# Shaping a minibinder for a REJ domain-containing protein

The site on this REJ domain-containing protein mixes oily side chains, charges of both signs and exposed backbone across its loops and strands. A binder must cover the oily parts while compensating any polar group it separates from water. All structures and outcomes here come from computation, not measurement.

Target sequence: MSLLLLLSGTSTPVFAGSEDVVVENAWSRASIGVNRPGAAYMTVRNTGEDTVTLTGLTTPLAMMPEIHETKTNAEGVSSMAPAGEITIEPGQSVALKPGGLHAMLMKLQNPMIEGETFPLTLTFSDGGEVTVEVPILGIAARGPES

Starting binder, with 72 residues and three helices: QDIFDRLYMRVDSMGRSGLRALRRYVRRQLRGVERRLREVERSGNAEERNELREMRKFIREMIREIERRLSQ

Computed backbone of the complex, before any changes:
Amino acid sequence: MSLLLLLSGTSTPVFAGSEDVVVENAWSRASIGVNRPGAAYMTVRNTGEDTVTLTGLTTPLAMMPEIHETKTNAEGVSSMAPAGEITIEPGQSVALKPGGLHAMLMKLQNPMIEGETFPLTLTFSDGGEVTVEVPILGIAARGPES
Amino acid sequence: QDIFDRLYMRVDSMGRSGLRALRRYVRRQLRGVERRLREVERSGNAEERNELREMRKFIREMIREIERRLSQ
């Protein structure tokens, strides 16, 4: 019997959680003033082997950042509501994009100026956080390119 | 009520060069809105067209007020 077999258990597996989350293609729209909520978009990818749950957002730019969902019915009428917590299965991604899920930055503290960046922190149910620097694009942007 | 008061902007403290910089920035945002409107005019997302038209109207009001202040 090999002593190496007894040592195979000496390294504890690191459970995949928020430490295995990657934020890709983050961007946001410029605002004019602070009177309307800001909007930020990204793809959140779970590269780990455990399910993760995105529970909230923080940023110094806004007092009440939340994830909201826009739904459009067959008549073309849109409605918007808080999305709550977002569960991401292993190997899966969740896209925040115009017309769907988005980071709504309510109660802006400063205008969002095209060409600048701001930090946005994603918080997860495991107590972890992921911070991304978000570029601010034009007020009518639909994505980072074109 | 002044459109800048509704936006909590301190335009009263801007000098003329500050107002010209603001106008340049806001005009750039307007060009982006107008370009997007042309793109969606044919593709037909009615909700996006309506939002862009309201945004265009709002930005045009702001530009008119900036130009009024610059003409004084």

Each trial alters the current lead, the best design so far, and is compared with it. Substitutions carry forward only where stated.

## The helices and the target's loops

Trial 1. Does changing Q to F at position 29, with R to D at position 36, strengthen binding to the target?

Prediction: No, binding gets far weaker. On helix 2, binder Q29 hydrogen-bonds to target E114 and the backbone of I139, and also packs against I139. Binder R36 lies against target R142 despite their like charges. The variant cannot be placed reliably, and neither substitution can be blamed alone.

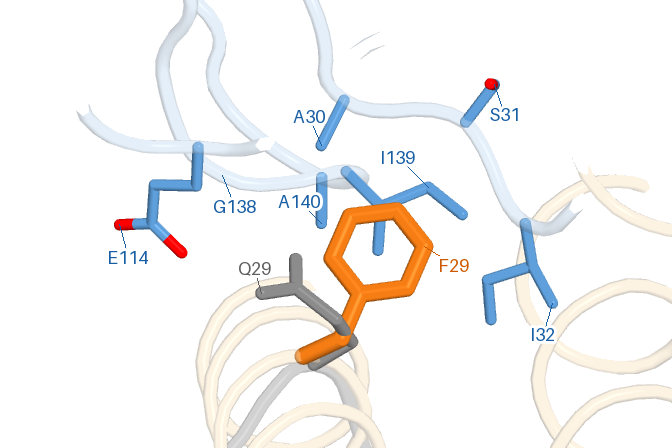
Q to F at position 29, overlaid on the earlier pose, with the old side chain gray, the new one orange and target residues, including E114 and I139, blue. These views use one predicted model apiece and draw its polar contacts as dashes; a bond that most other predictions lack is treated as absent in the text.

Trial 2. Does changing Y to F at position 25, with R to N at position 36, strengthen the binder's hold?

Prediction: No, it gets much weaker. Binder Y25, on helix 2, rests on target I113 and hydrogen-bonds to the E114 backbone. Phenylalanine lacks the hydroxyl for that bond, although replacing binder R36 beside target R142 may also contribute.

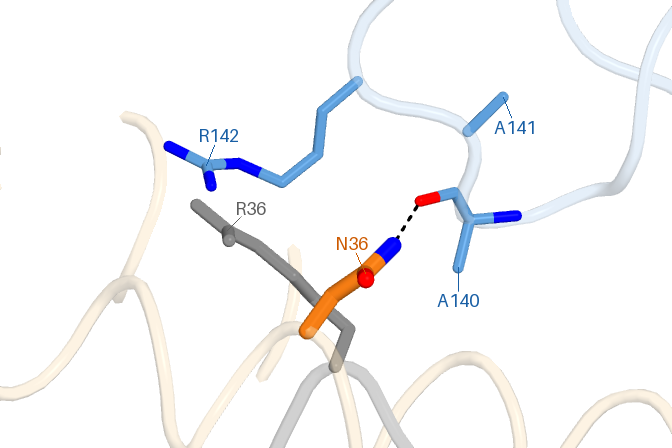
R to N at position 36, near target A140, A141 and R142.

Trial 3. Would R to N at position 6 likely compromise the binder's hold?

Prediction: Yes, it likely would. Binder R6, on helix 1, bonds to target N35 through its backbone. Asparagine has the same backbone, so this contact does not explain the loss.

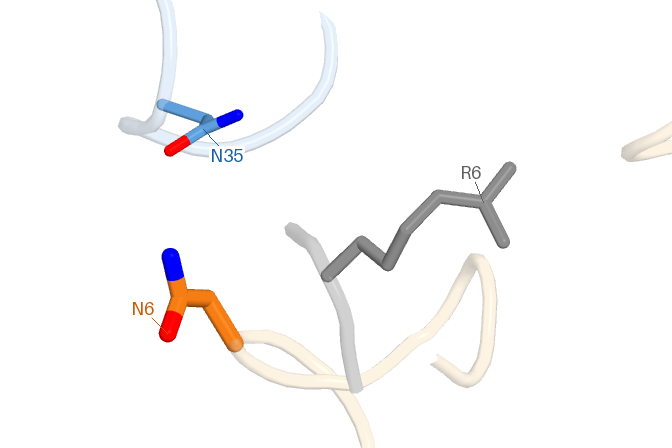
R to N at position 6, overlaid on the earlier pose beside target N35.

Trial 4. Assume R to F at position 36 and M to E at position 55 are introduced. Is binding predicted to drop?

Prediction: Yes, steeply. Binder R36 meets target R142, while binder M55, on helix 3, packs against target I139. A charge beside isoleucine is plausibly costly, but the paired change leaves the cause open.

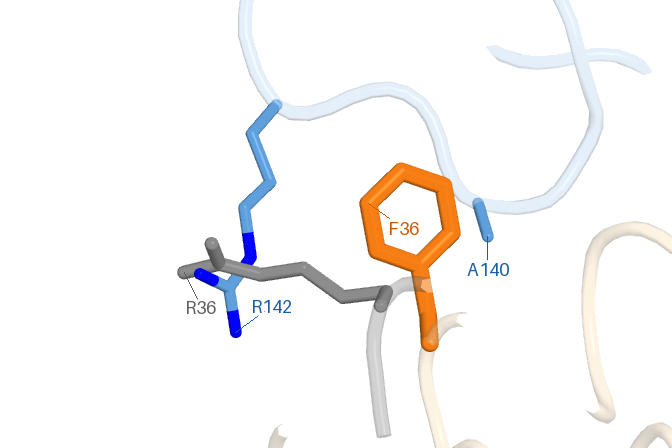
R to F at position 36, near target A140 and R142.

Trial 5. Is V to R at position 33 likely to harm binding?

Prediction: Yes, likely very harmful. Binder V33, on helix 2, only grazes target I139 and A140. A long, charged arginine may not fit beside these nonpolar residues, though no dependable model shows where it goes.

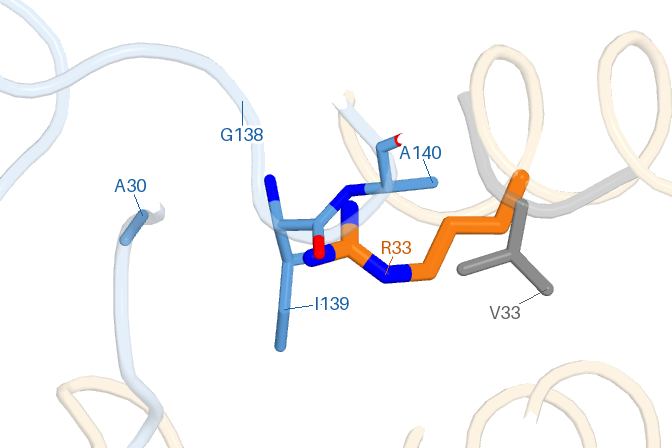
V to R at position 33, overlaid on the earlier pose near target I139 and A140.

Trial 6. Does Q to E at position 29 strengthen binding to the target?

Prediction: No, binding gets far weaker. Glutamate keeps the shape of binder Q29, but its charged side chain cannot donate hydrogen bonds. It probably disrupts the links to target E114 and the I139 backbone while also repelling E114.

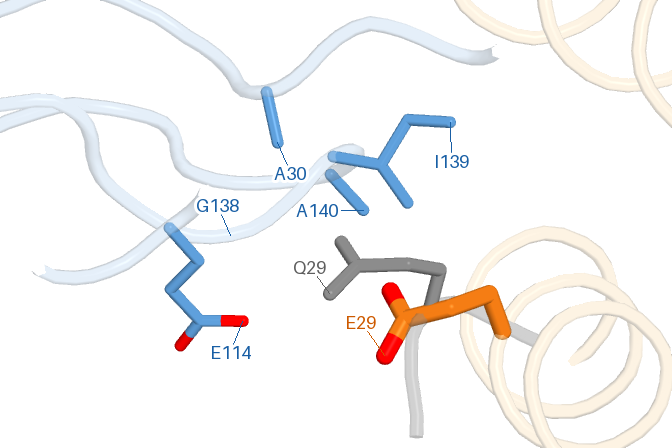
Q to E at position 29, with target E114, G138 and I139.

Trial 7. Does M to V at position 55 strengthen how the binder holds on?

Prediction: No, the hold weakens greatly. Valine is oily too, but short and branched, so it may not reach target I139 as binder M55 does. It also suits a helix less well.

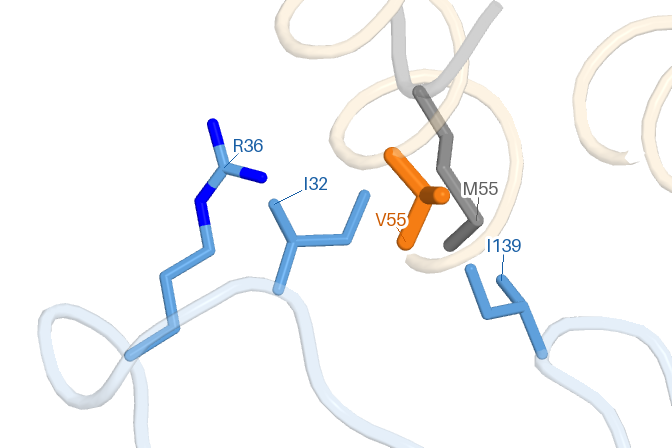
M to V at position 55, with target I32, R36 and I139.

Trial 8. Would R to N at position 28 likely compromise the hold on the target?

Prediction: Yes, the hold likely loosens. Binder R28, on helix 2, forms a salt bridge with target E114. Short, neutral asparagine cannot reproduce that pairing, which probably accounts for the decline.

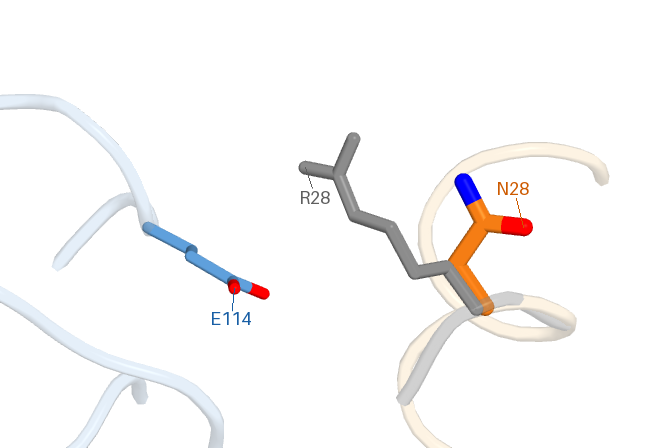
R to N at position 28, beside target E114.

## Around target I139 and the rim

Trial 9. Assume V to Y at position 26 and E to Y at position 51 are introduced. Is binding predicted to drop?

Prediction: No, it rises sharply, and this variant becomes the current lead. Neither original residue has a steady target contact. Binder Y51, on helix 3, now packs against target R29 and hydrogen-bonds to the I139 backbone, while binder Y26, on helix 2, brushes target S31, I32 and G33.

The pose shifts, bringing binder Y25, V33 and L52 against target E114, I139 and A140, respectively. Binder R6 and M9 lose their contacts with target N35 and G33. The gain belongs to the pair of substitutions.

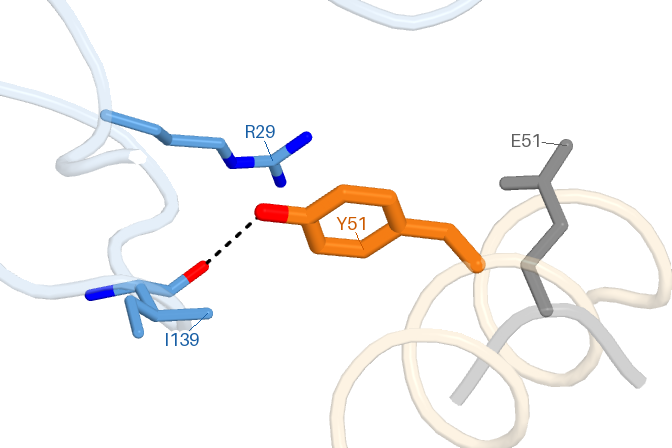
E to Y at position 51, with target R29 and I139.

Trial 10. Is Q to V at position 29 likely to harm binding?

Prediction: Yes, likely severely. Valine cannot form the side-chain hydrogen bonds that binder Q29 makes to target E114 and I139. Phenylalanine and glutamate also appear in much weaker variants, suggesting that this spot needs a neutral amide.

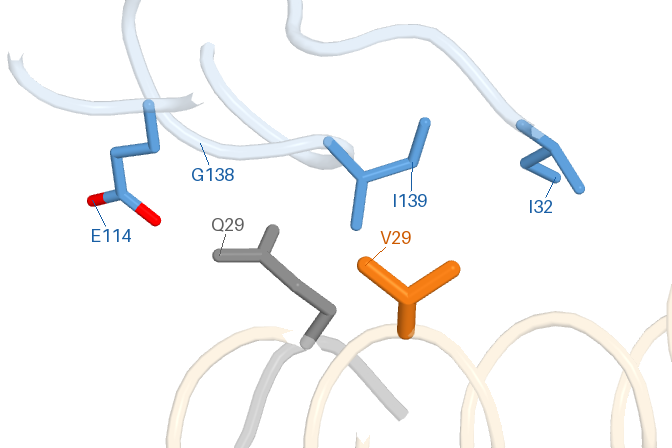
Q to V at position 29, with target I32, E114 and I139.

Trial 11. Does R to H at position 10 strengthen binding to the target?

Prediction: No, binding stays about the same. Binder R10, in a loop, hydrogen-bonds to target N110, whereas histidine makes no lasting contact. That bond seems to add little, perhaps because water readily replaces it.

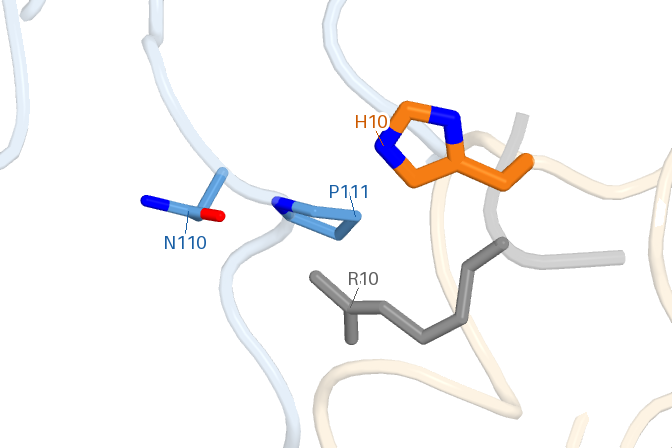
R to H at position 10, near target N110 and P111.

Trial 12. Does changing Q to V at position 29, with Y to E at position 51, strengthen the hold?

Prediction: No, it gets far weaker. This removes both binder Q29 and Y51, each bonded to the backbone of target I139. Valine alone already causes a large predicted loss, so the share due to position 51 is unclear.

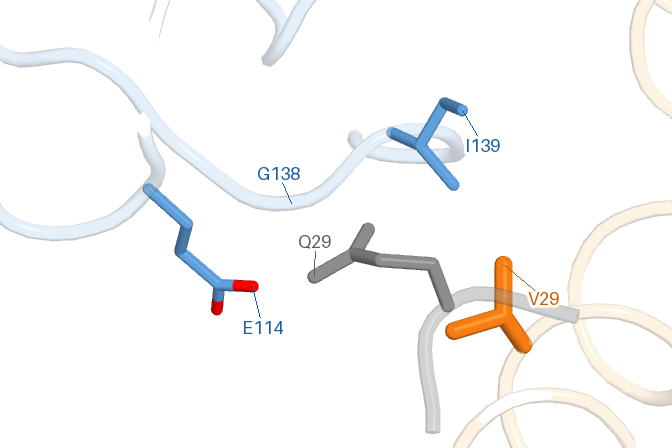
Q to V at position 29, with target E114, G138 and I139.

## Helix 3 and its preceding loop

Trial 13. Would F to I at position 58 likely compromise the binder's hold?

Prediction: Unlikely; the hold probably tightens, and the substitution joins the current lead. Binder F58 packs against target I32 and R36, while isoleucine keeps only I32 at this stage. Binder R6 regains its backbone bond to target N35, and binder Y8 and M9 settle against target N35 and G33, although binder I59 loses target I139. The smaller side chain may let helix 1 and its loop seat better.

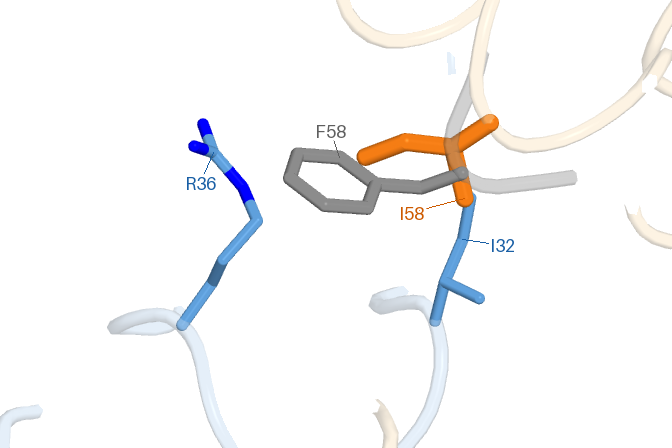
F to I at position 58, with target I32 and R36.

Trial 14. Assume Y to F at position 51 is introduced. Is binding predicted to drop?

Prediction: Yes, it drops. The ring still lies on target R29, but the bond to the I139 backbone disappears with the hydroxyl. Binder E47 also loses its contacts with target T70 and G99, suggesting that the hydroxyl helps position this end of helix 3.

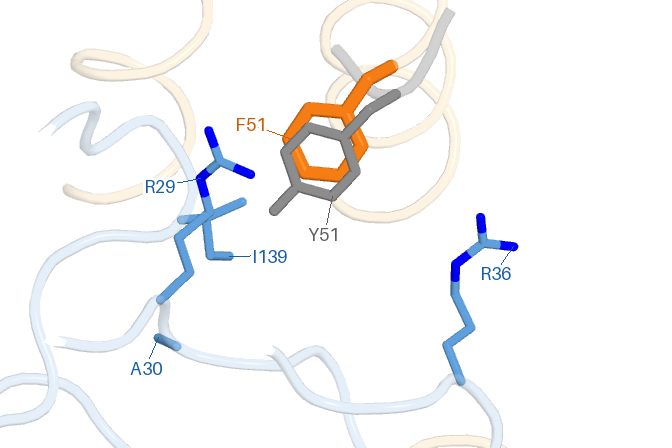
Y to F at position 51, near target R29 and I139.

Trial 15. Is N to D at position 45 likely to harm binding?

Prediction: No, likely neutral. Binder N45, in a loop, skims target P98 and G99, and aspartate skims only G99. So little contact probably leaves room for either side chain.

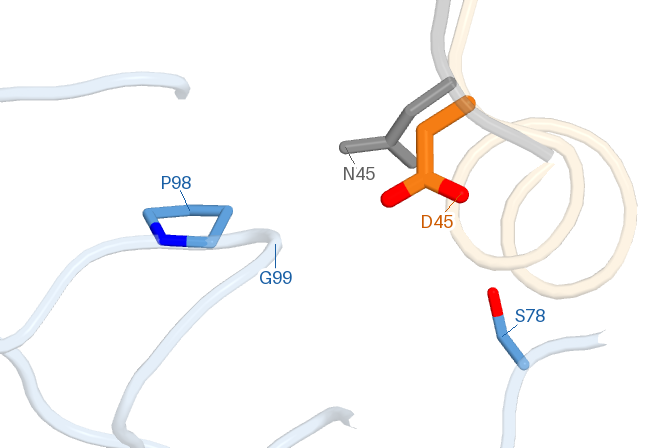
N to D at position 45, near target S78, P98 and G99.

## The target loops bearing E114 and N35

Trial 16. Does Y to K at position 25 strengthen binding to the target?

Prediction: No, binding gets far weaker. Binder Y25 offers a ring to target I113 and a hydroxyl to the E114 backbone, and lysine has neither. No convincing pose emerges, but the result, like the earlier phenylalanine variant, is consistent with a preference for tyrosine.

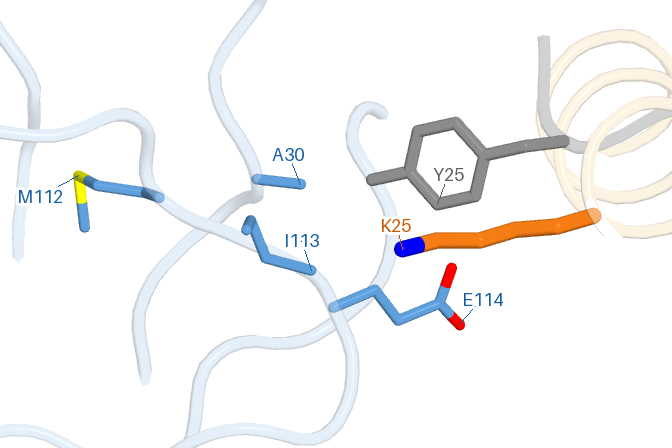
Y to K at position 25, with target M112, I113 and E114.

Trial 17. Does Y to G at position 8 strengthen how the binder holds on?

Prediction: Yes, it strengthens binding, and the substitution is kept. Binder Y8, in the loop after helix 1, packs against target N35, whereas glycine only brushes G33, V34 and N35. However, binder D5 gains a backbone hydrogen bond to target N35, and binder L7 now meets target R36, which binder M55 releases. Glycine's small size and flexibility may help its neighbors fit.

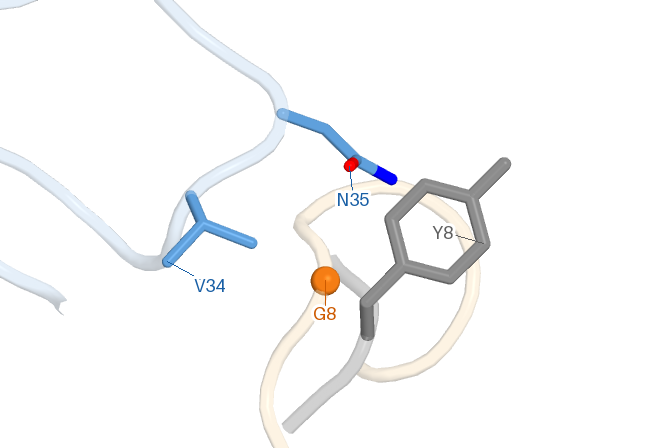
Y to G at position 8, beside target V34 and N35.

## The whole interface

The best design carries Y to G at position 8, V to Y at position 26, E to Y at position 51 and F to I at position 58. It is predicted to bind far better than the start, with a confidently modelled interface.

Its sequence: QDIFDRLGMRVDSMGRSGLRALRRYYRRQLRGVERRLREVERSGNAEERNYLREMRKIIREMIREIERRLSQ

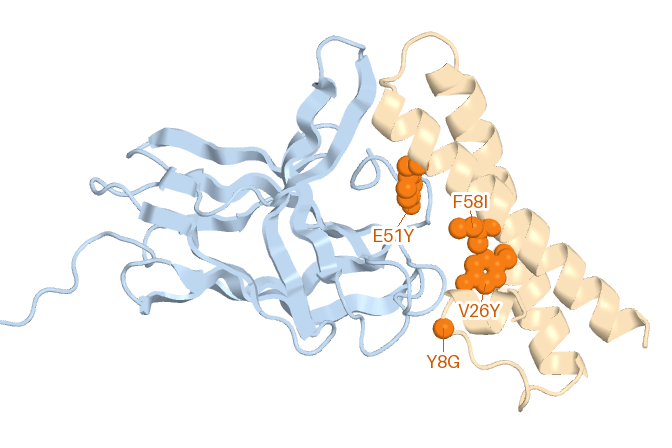
The whole complex, with the target pale blue, the binder pale orange and side chains that differ from the start as orange spheres.

The predictions favor precise polar contacts around target E114 and I139: an amide at binder position 29 linking both, arginine at 28 pairing with E114, and tyrosines at 25 and 51 reaching the target backbone.

They also favor nonpolar cover, with a long methionine at binder position 55 against target I139, a compact valine at 33, and isoleucine over phenylalanine at 58 against target I32. Binder Y26 ends up touching both target isoleucines, though its separate value is untested. Near target N35, the preferred binder keeps R6, takes glycine at 8 and bonds through its backbone.

The predictions argue against acidic or oily replacements at binder position 29, lysine at 25, asparagine at 28, arginine at 33, valine at 55 and removing the hydroxyl at 51. Binder position 36 never changes alone, so its preference remains open, while loop positions 10 and 45 appear to tolerate the substitutions tried.